# Shaping a minibinder for UPF0102 protein HHL09_03200

The starting design is a helical minibinder of 67 residues that rests mainly on its first two helices against UPF0102 protein HHL09_03200, from Verrucomicrobiales. All structures and outcomes here come from a prediction model, and none was measured.

Target sequence: MTAEGAGIGSAAIGVLGEKIARAWLTANGAKVIYRNFKGPMGGEVDIVAREGKLLLFTEVKTRRAGGLGRPLDAVGREKERLIERGANAWLRLLGTREIPWRFDVIEVILTHGEKPVVRRVENAF

Starting design: QRIFEELERIFAMLRATLEEEGISKFLGREVIEELFSEFGAEELSSLSYEEFKRLVLERAREIRRRQ

Predicted starting complex, target first:
Amino acid sequence: MTAEGAGIGSAAIGVLGEKIARAWLTANGAKVIYRNFKGPMGGEVDIVAREGKLLLFTEVKTRRAGGLGRPLDAVGREKERLIERGANAWLRLLGTREIPWRFDVIEVILTHGEKPVVRRVENAF
Amino acid sequence: QRIFEELERIFAMLRATLEEEGISKFLGREVIEELFSEFGAEELSSLSYEEFKRLVLERAREIRRRQ
């Protein structure tokens, strides 16, 4: 008899973390506009959201509590460039850069059987 | 399947509608955000320009009524 492992692979926790981050943003007054945007040349944005007039280009980082030593990859310079490239592609689609925007990181920490911990870092780069 | 090409078409139609109908960029942004919450990019990009324009105008009116 195999225990049914709840899809605990890293892809599954990433999908769950992004779902949690979107719910968190909504609960905190943001409007989620688009998910998993892929622009040209590898540009990417996990969540495009808006708070009032402010456009939020958001990266989601998900990890499990108790996995100390598991790298929660800092958003490195190369990743920042990809996110910036994605944001620029989104702004080109809009046809204007005359709106405020910023880059945020949302960290989602999954704790065994408990509510997730969500922390936003505004203006993360 | 090129989601970005679908998005390019959608935003091109949006810009054309905003210019033709004199809708502000801010109202246009609110409209497209609501449309993305209800429709997928493929569905929106498959509309003719006239169908898309009608949808934008209807949603713009609905948003203004909520003011």
């Amino acid at each position: 008899m195999t225990a049914e492992g709840a899809g605990i692979g890293s892809a599954a926790i990433g999908v769950l973390g992004e779902k949690i981050a979107r719910a968190w943003l909504t609960a905190n007054g943001a409007k989620v506009i688009y998910r998993n945007f892929k622009g040209p040349m590898g540009g990417e944005v996990d969540i495009v959201a808006r708070e009032g007039k402010l456009l939020l280009f958001t990266e989601v980082k998900t990890r499990r509590a108790g996995g100390l030593g598991r790298p929660l990859d800092a958003v490195g310079r190369e990743k920042e460039r990809l996110i910036e490239r994605g944001a620029n592609a989104w702004l080109r689609l809009l046809g204007t850069r005359e709106i405020p925007w910023r880059f945020d990181v949302i960290e989602v920490i999954l704790t065994h059987g408990e509510k997730p911990v969500v922390r936003r870092v505004e203006n993360a780069f | 399947q090129r989601i970005f090409e679908e998005l390019e078409r959608i935003f091109a139609m949006l810009r054309a509608t905003l210019e033709e109908e004199g809708i502000s960029k801010f109202l246009g942004r609110e409209v497209i955000e609501e449309l993305f919450s209800e429709f997928g990019a493929e569905e929106l990009s498959s509309l003719s320009y006239e169908e898309f324009k009608r949808l934008v105008l209807e949603r713009a009116r609905e948003i203004r009524r909520r003011q």

On binder helix 1, F4, L7, E8, F11 and R15 gather around target L93. On helix 2, E33 forms a salt bridge with target R50, R29 lies near that same positive charge, and F36 leans on target Y34.

Each step mutates the template, meaning the best binder so far.

## Step 1

Q: Binder E8 touches target L93, and E33 meets target I33 and R50. What do E8->Y and E33->Y do?

A: Predicted binding is weaker, and the model cannot place the binder reliably. Losing the salt bridge may contribute.

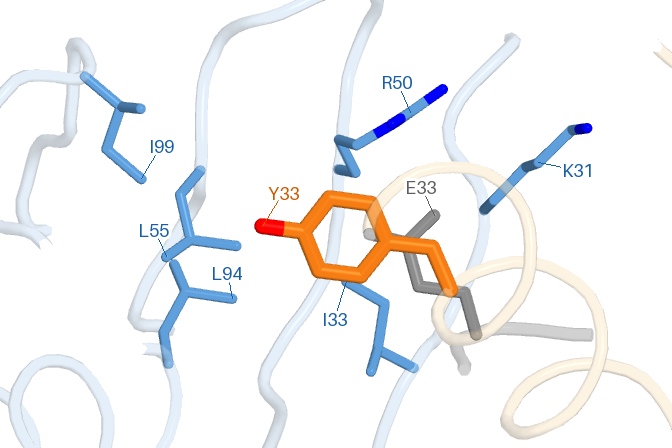
E33->Y near target I33 and R50, with the old side chain gray, the new one orange and target residues blue. Throughout, dashed lines are the polar contacts of just the one model drawn; the text counts only contacts that most of the models share.

## Step 2

Q: What about E33->I and F36->H, which replace the partners of target R50 and Y34?

A: The variant is less likely to bind, by the model, and its position is uncertain. It plausibly misses both the negative charge and the more hydrophobic ring.

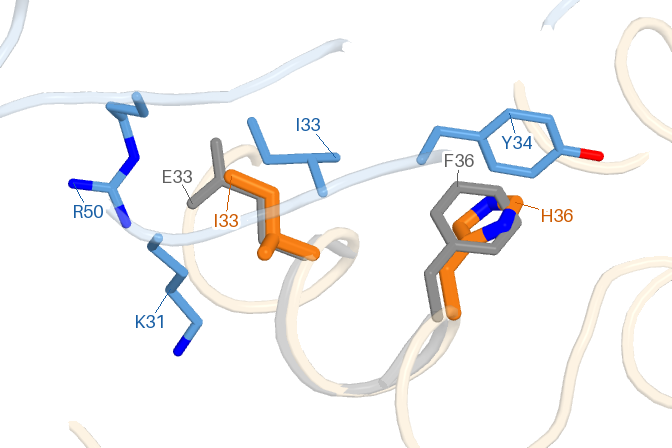
E33->I and F36->H, overlaid on the earlier pose, beside target R50 and Y34.

## Step 3

Q: Binder I3 grazes target Y34, F11 rests against target W90, L93 and L94, and F26 has no steady partner. How do I3->V, F11->S and F26->D fare?

A: Predicted binding is reduced, with no dependable pose. A small, polar serine probably covers that hydrophobic patch poorly.

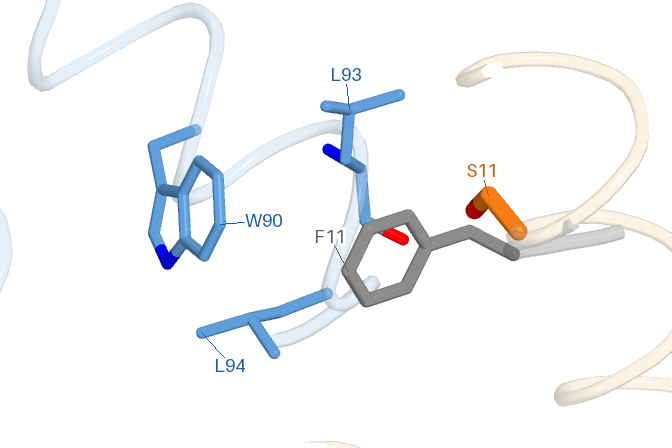
F11->S, overlaid on the earlier pose, beside target W90, L93 and L94.

## Step 4

Q: What follows from E8->A, E33->D and E34->Q, at glutamates lying by target L93, R50 and, loosely, K31?

A: The variant is predicted to bind more weakly, and its placement is unresolved. Aspartate keeps the charge but may be too short to pair well with target R50.

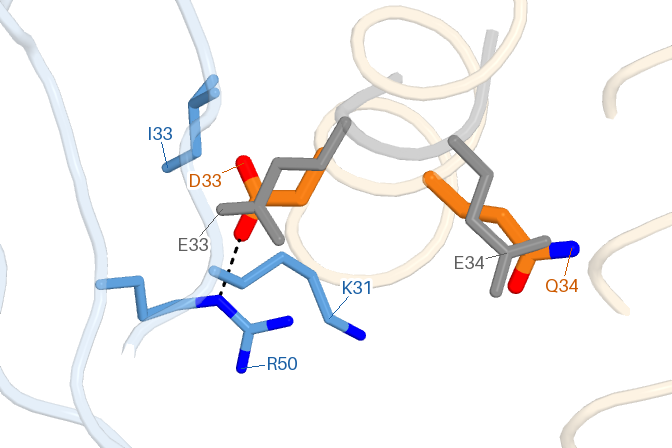
E33->D and E34->Q near target K31, I33 and R50.

## Step 5

Q: Binder Q1 has no steady contact, K25 skims target G95 and T96, and A41, on helix 3, skims target Y34. What do Q1->N, K25->I and A41->V do?

A: Predicted binding is much stronger, and this becomes the template. V41 packs against target Y34, I25 brushes target L94 and T96, and N1 brushes target G39. Binder R15 and R29 gain packing on target L94 and K53 respectively, while L7 loses target L93. Added hydrophobic surface may explain the gain, though no mutation is isolated.

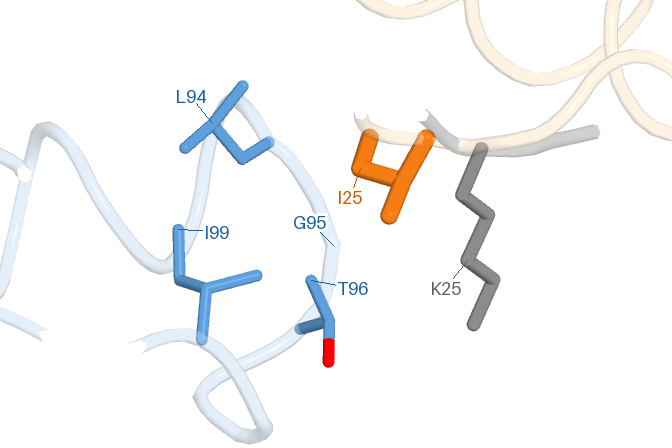
K25->I near target L94, G95 and T96.

## Step 6

Q: Binder L7 contacts target Y34 and F37, and F36 also meets that tyrosine. What happens with L7->M and F36->M?

A: The pair is predicted to boost binding and is carried forward. M7 keeps the leucine's contacts and adds target W90 and L93, while M36 only grazes target I33 and W90. Binder F4 gains target A89, and F11 loses target W90. The longer, flexible side chain at position 7 probably fills its space better.

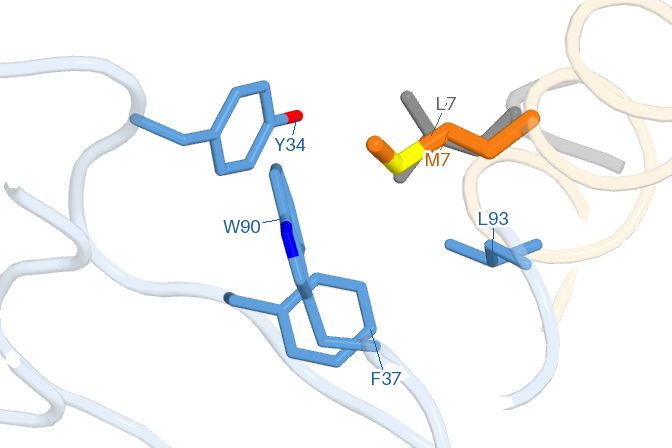
L7->M among target Y34, F37, W90 and L93.

## Step 7

Q: Binder E30 brushes target R50, and E33 pairs with it. How do E30->V and E33->Y fare?

A: Predicted binding is far weaker, and no clear pose emerges. Removing both acids likely leaves that arginine without a countercharge.

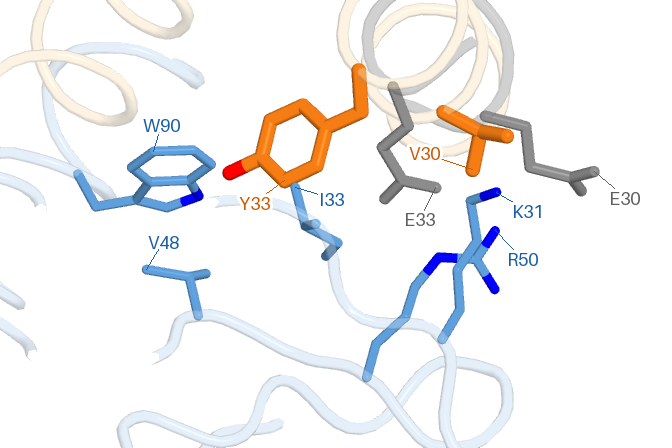
E30->V and E33->Y, overlaid on the earlier pose, near target I33 and R50.

## Step 8

Q: Binder F4 covers target F37, G39, P40, A89 and L93. What if F4->E accompanies E33->Q at the salt bridge?

A: The variant is much less likely to bind, by the model, which leaves its position unsettled. Putting charge into a nonpolar site and neutralizing the bridge could both be costly.

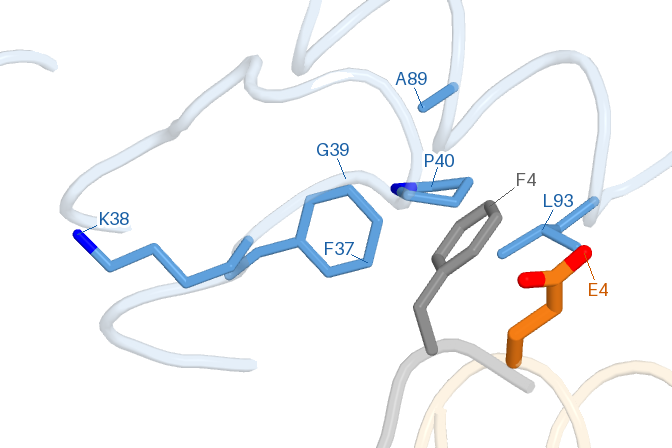
F4->E near target F37, P40 and L93.

## Step 9

Q: Binder R15 hydrogen-bonds to the backbone of target L93, and F26 now lies against target K53 and I99. What do R15->E and F26->Q do?

A: They are predicted to diminish binding sharply. The new contacts are uncertain, but glutamate cannot donate arginine's hydrogen bond, which may matter.

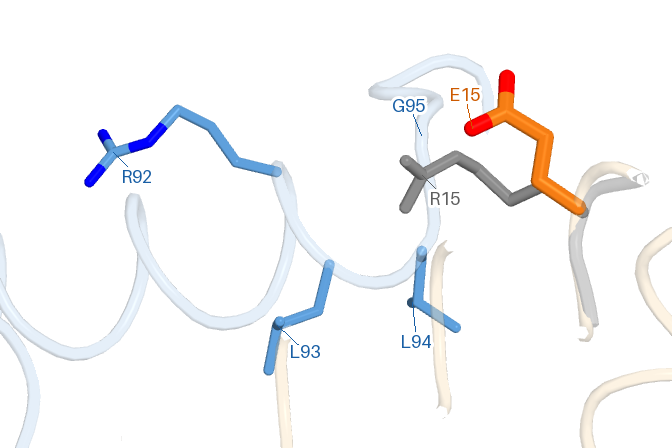
R15->E, overlaid on the earlier pose, near target L93 and L94.

## Step 10

Q: What about F4->E and F11->V, which replace two binder rings flanking target L93?

A: Predicted binding is greatly reduced, without a trustworthy pose. A charge at one site and a smaller side chain at the other probably suit this hydrophobic surface poorly.

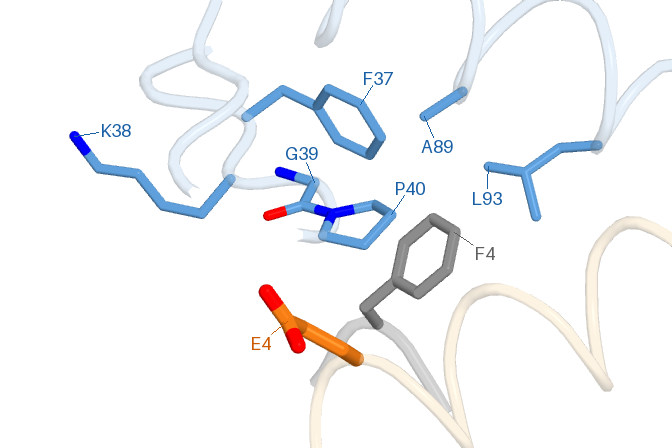
F4->E, overlaid on the earlier pose, near target F37, P40 and L93.

## Step 11

Q: Binder F11 and R15 both contact target L93 and L94. What comes of F11->L and R15->L?

A: The variant is predicted to bind far more weakly and cannot be placed with confidence. Hydrophobicity alone seems insufficient, so the ring's shape, the hydrogen bond or both may count.

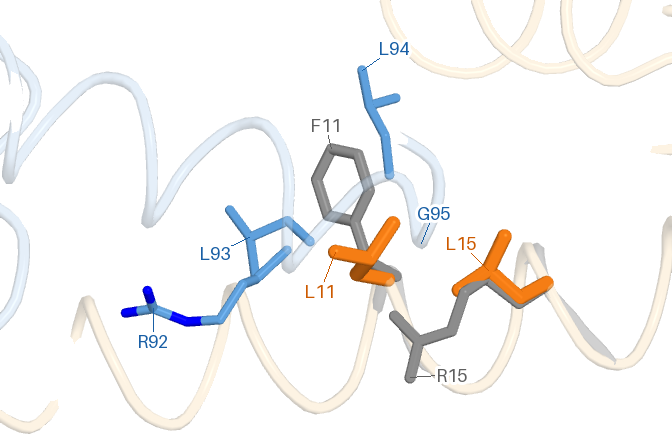
F11->L and R15->L, overlaid on the earlier pose, near target L93 and L94.

## Step 12

Q: Binder N1 now hydrogen-bonds to the backbone of target K38, and E8 rests on target L93. What do N1->Q and E8->S do?

A: Predicted binding is weaker. Q1 and S8 only brush those same partners, suggesting that the lost hydrogen bond or the thinner packing carries a cost.

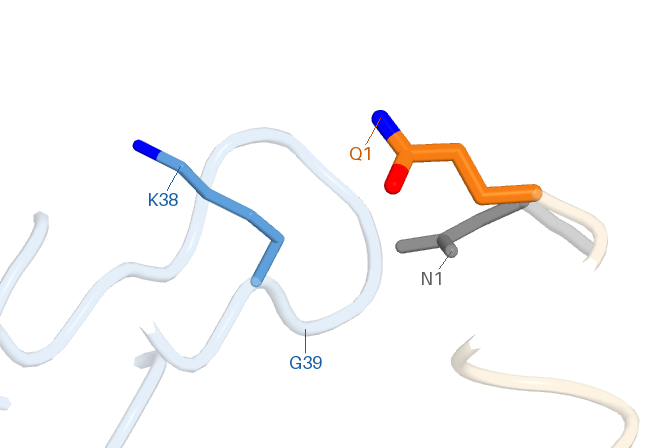
N1->Q near target K38 and G39.

## Step 13

Q: How do F26->E, beside target K53 and I99, and E33->I, opposite target R50, fare?

A: By the model, binding is far less likely, and the pose is in doubt. The likely losses are the ring's packing and the salt bridge.

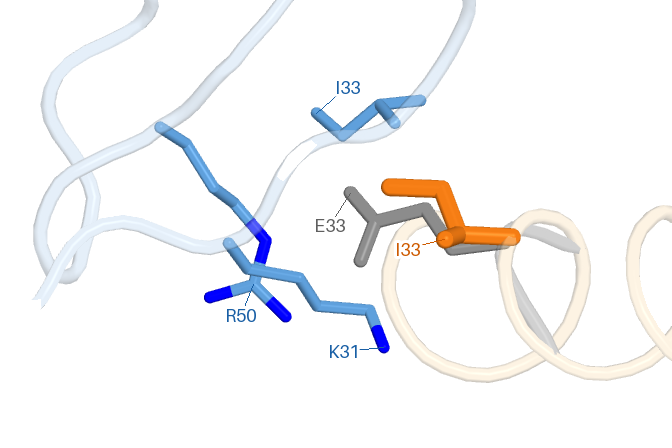
E33->I, overlaid on the earlier pose, near target K31, I33 and R50.

## Step 14

Q: Binder E8 and R15 both touch target L93. What happens with E8->L and R15->V?

A: Predicted binding is much weaker, with no settled arrangement. Valine lacks arginine's reach and side-chain hydrogen bonding, a possible cause.

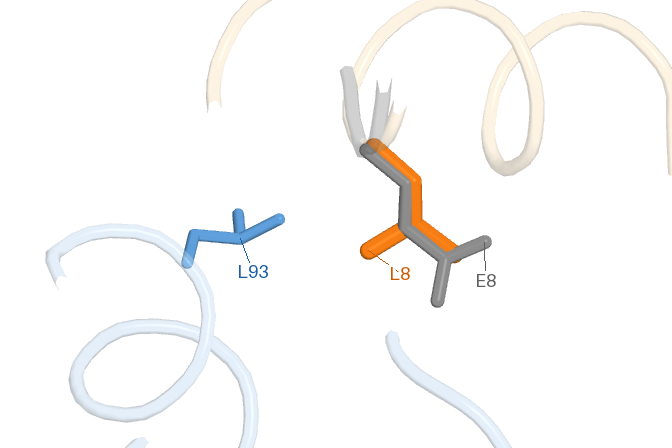
E8->L, overlaid on the earlier pose, beside target L93.

## Step 15

Q: What about N1->Q, at the hydrogen bond to target K38, with F11->R, at the contact with target L93 and L94?

A: Predicted binding is greatly reduced, and the binder shifts. Q1 has no steady partner, and R11 lies against the like-charged target R92. Binder E8 pairs with that arginine and I3 reaches target G39 and P40, but F4 loses target F37, A89 and L93. Charge at position 11 probably displaces helix 1 from the hydrophobic patch.

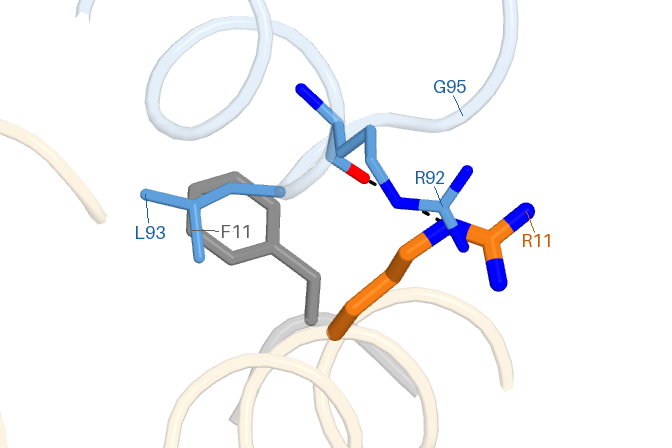
F11->R near target R92, L93 and G95, with the old binder overlaid on the new pose.

## Step 16

Q: Binder F11 sits on target L93 and L94, while M36 grazes target I33 and W90. What do F11->M and M36->I do?

A: The variant is predicted to bind much more weakly, and its contacts are unclear. Methionine may substitute poorly for a flat ring, or branched isoleucine may fit helix 2 badly.

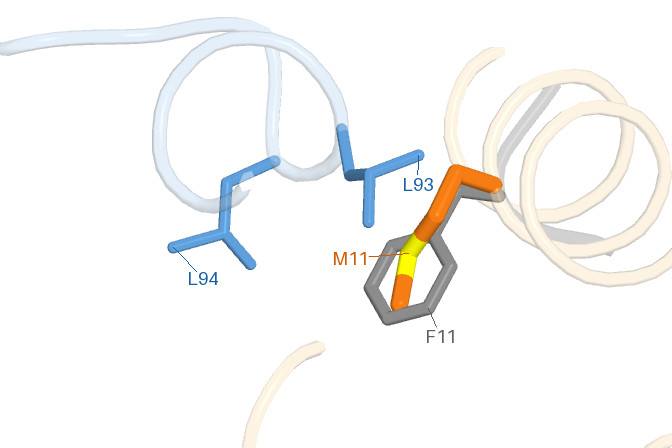
F11->M, overlaid on the earlier pose, beside target L93 and L94.

## Step 17

Q: Binder F26 meets target K53 and I99, E33 pairs with target R50, and E58, on helix 4, has no steady contact. How do F26->E, E33->Q and E58->R fare?

A: They are predicted to diminish binding greatly, leaving no reliable pose. Glutamine keeps glutamate's size, hinting that charge matters, although the other mutations may share the cost.

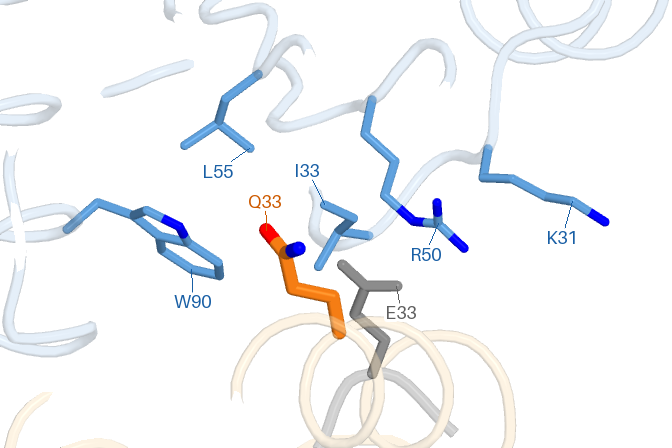
E33->Q near target K31, I33 and R50.

## Step 18

Q: Binder R29 packs against target K53 and hydrogen-bonds to its backbone, close to the positive target R50. M36 skims target I33 and W90. What follows from R29->I and M36->F?

A: Predicted binding is improved, and both mutations enter the template. I29 rests on target L94, and F36 regains target Y34. Binder F11, I25 and F26 pick up target W90, I99 and P100 respectively, while F4 loses target A89. Less repulsion and broader packing plausibly outweigh the lost hydrogen bond.

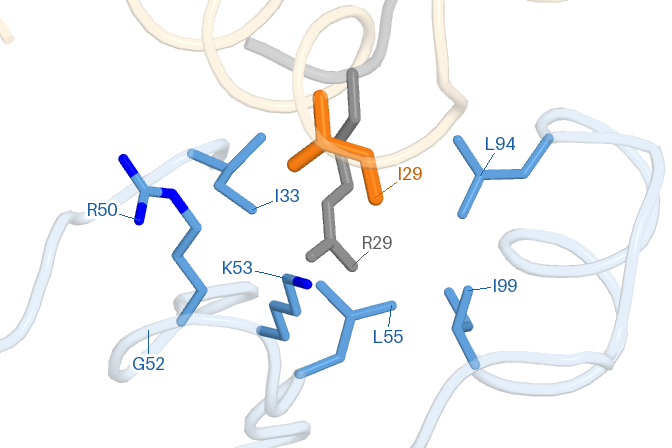
R29->I near target R50, K53 and L94.

## Step 19

Q: Binder I3 brushes target Y34, F4 covers target F37, G39, P40 and L93, and M7 meets target Y34, F37, W90 and L93. What do I3->T, F4->Q and M7->L do?

A: Predicted binding is about unchanged, so the template stays. T3 still brushes target Y34, Q4 only grazes target G39 and P40, and L7 keeps target Y34 and F37. The contacts do not explain why the lost packing costs so little.

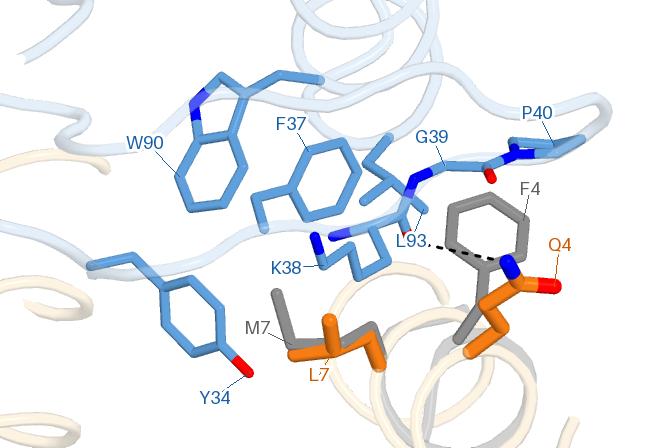
F4->Q and M7->L near target Y34, F37, P40 and L93.

## What this target wants

The best design comes from step 18 and is predicted to bind far more tightly than the start, with a confidently modelled interface. It carries Q1->N, L7->M, K25->I, R29->I and A41->V, with position 36 back at phenylalanine.

Final design: NRIFEEMERIFAMLRATLEEEGISIFLGIEVIEELFSEFGVEELSSLSYEEFKRLVLERAREIRRRQ

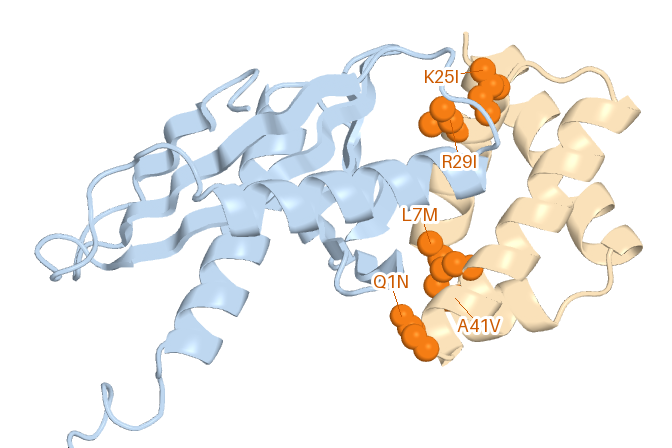
The final complex, with the target pale blue, the binder pale orange and side chains that differ from the start as orange spheres.

The predictions favor hydrophobic cover for target W90, L93 and L94, supplied by binder F11, M7 and I29. Binder I25 and F26 extend it toward target I99, while F36 and V41 meet target Y34. They also favor two polar anchors: arginine at binder position 15 for the backbone of target L93, and glutamate at 33 for target R50, joined in the final design by binder E30. Keeping binder N1 and E8 appears useful too.

Because mutations always come in groups here, each preference is an inference. Binder positions 4 and 7 show some latitude, accepting glutamine and leucine in one combination. The predictions argue against replacing binder F11, R15 or E33, against acids at positions 4 and 26, and, more tentatively, against a positive charge next to target R50.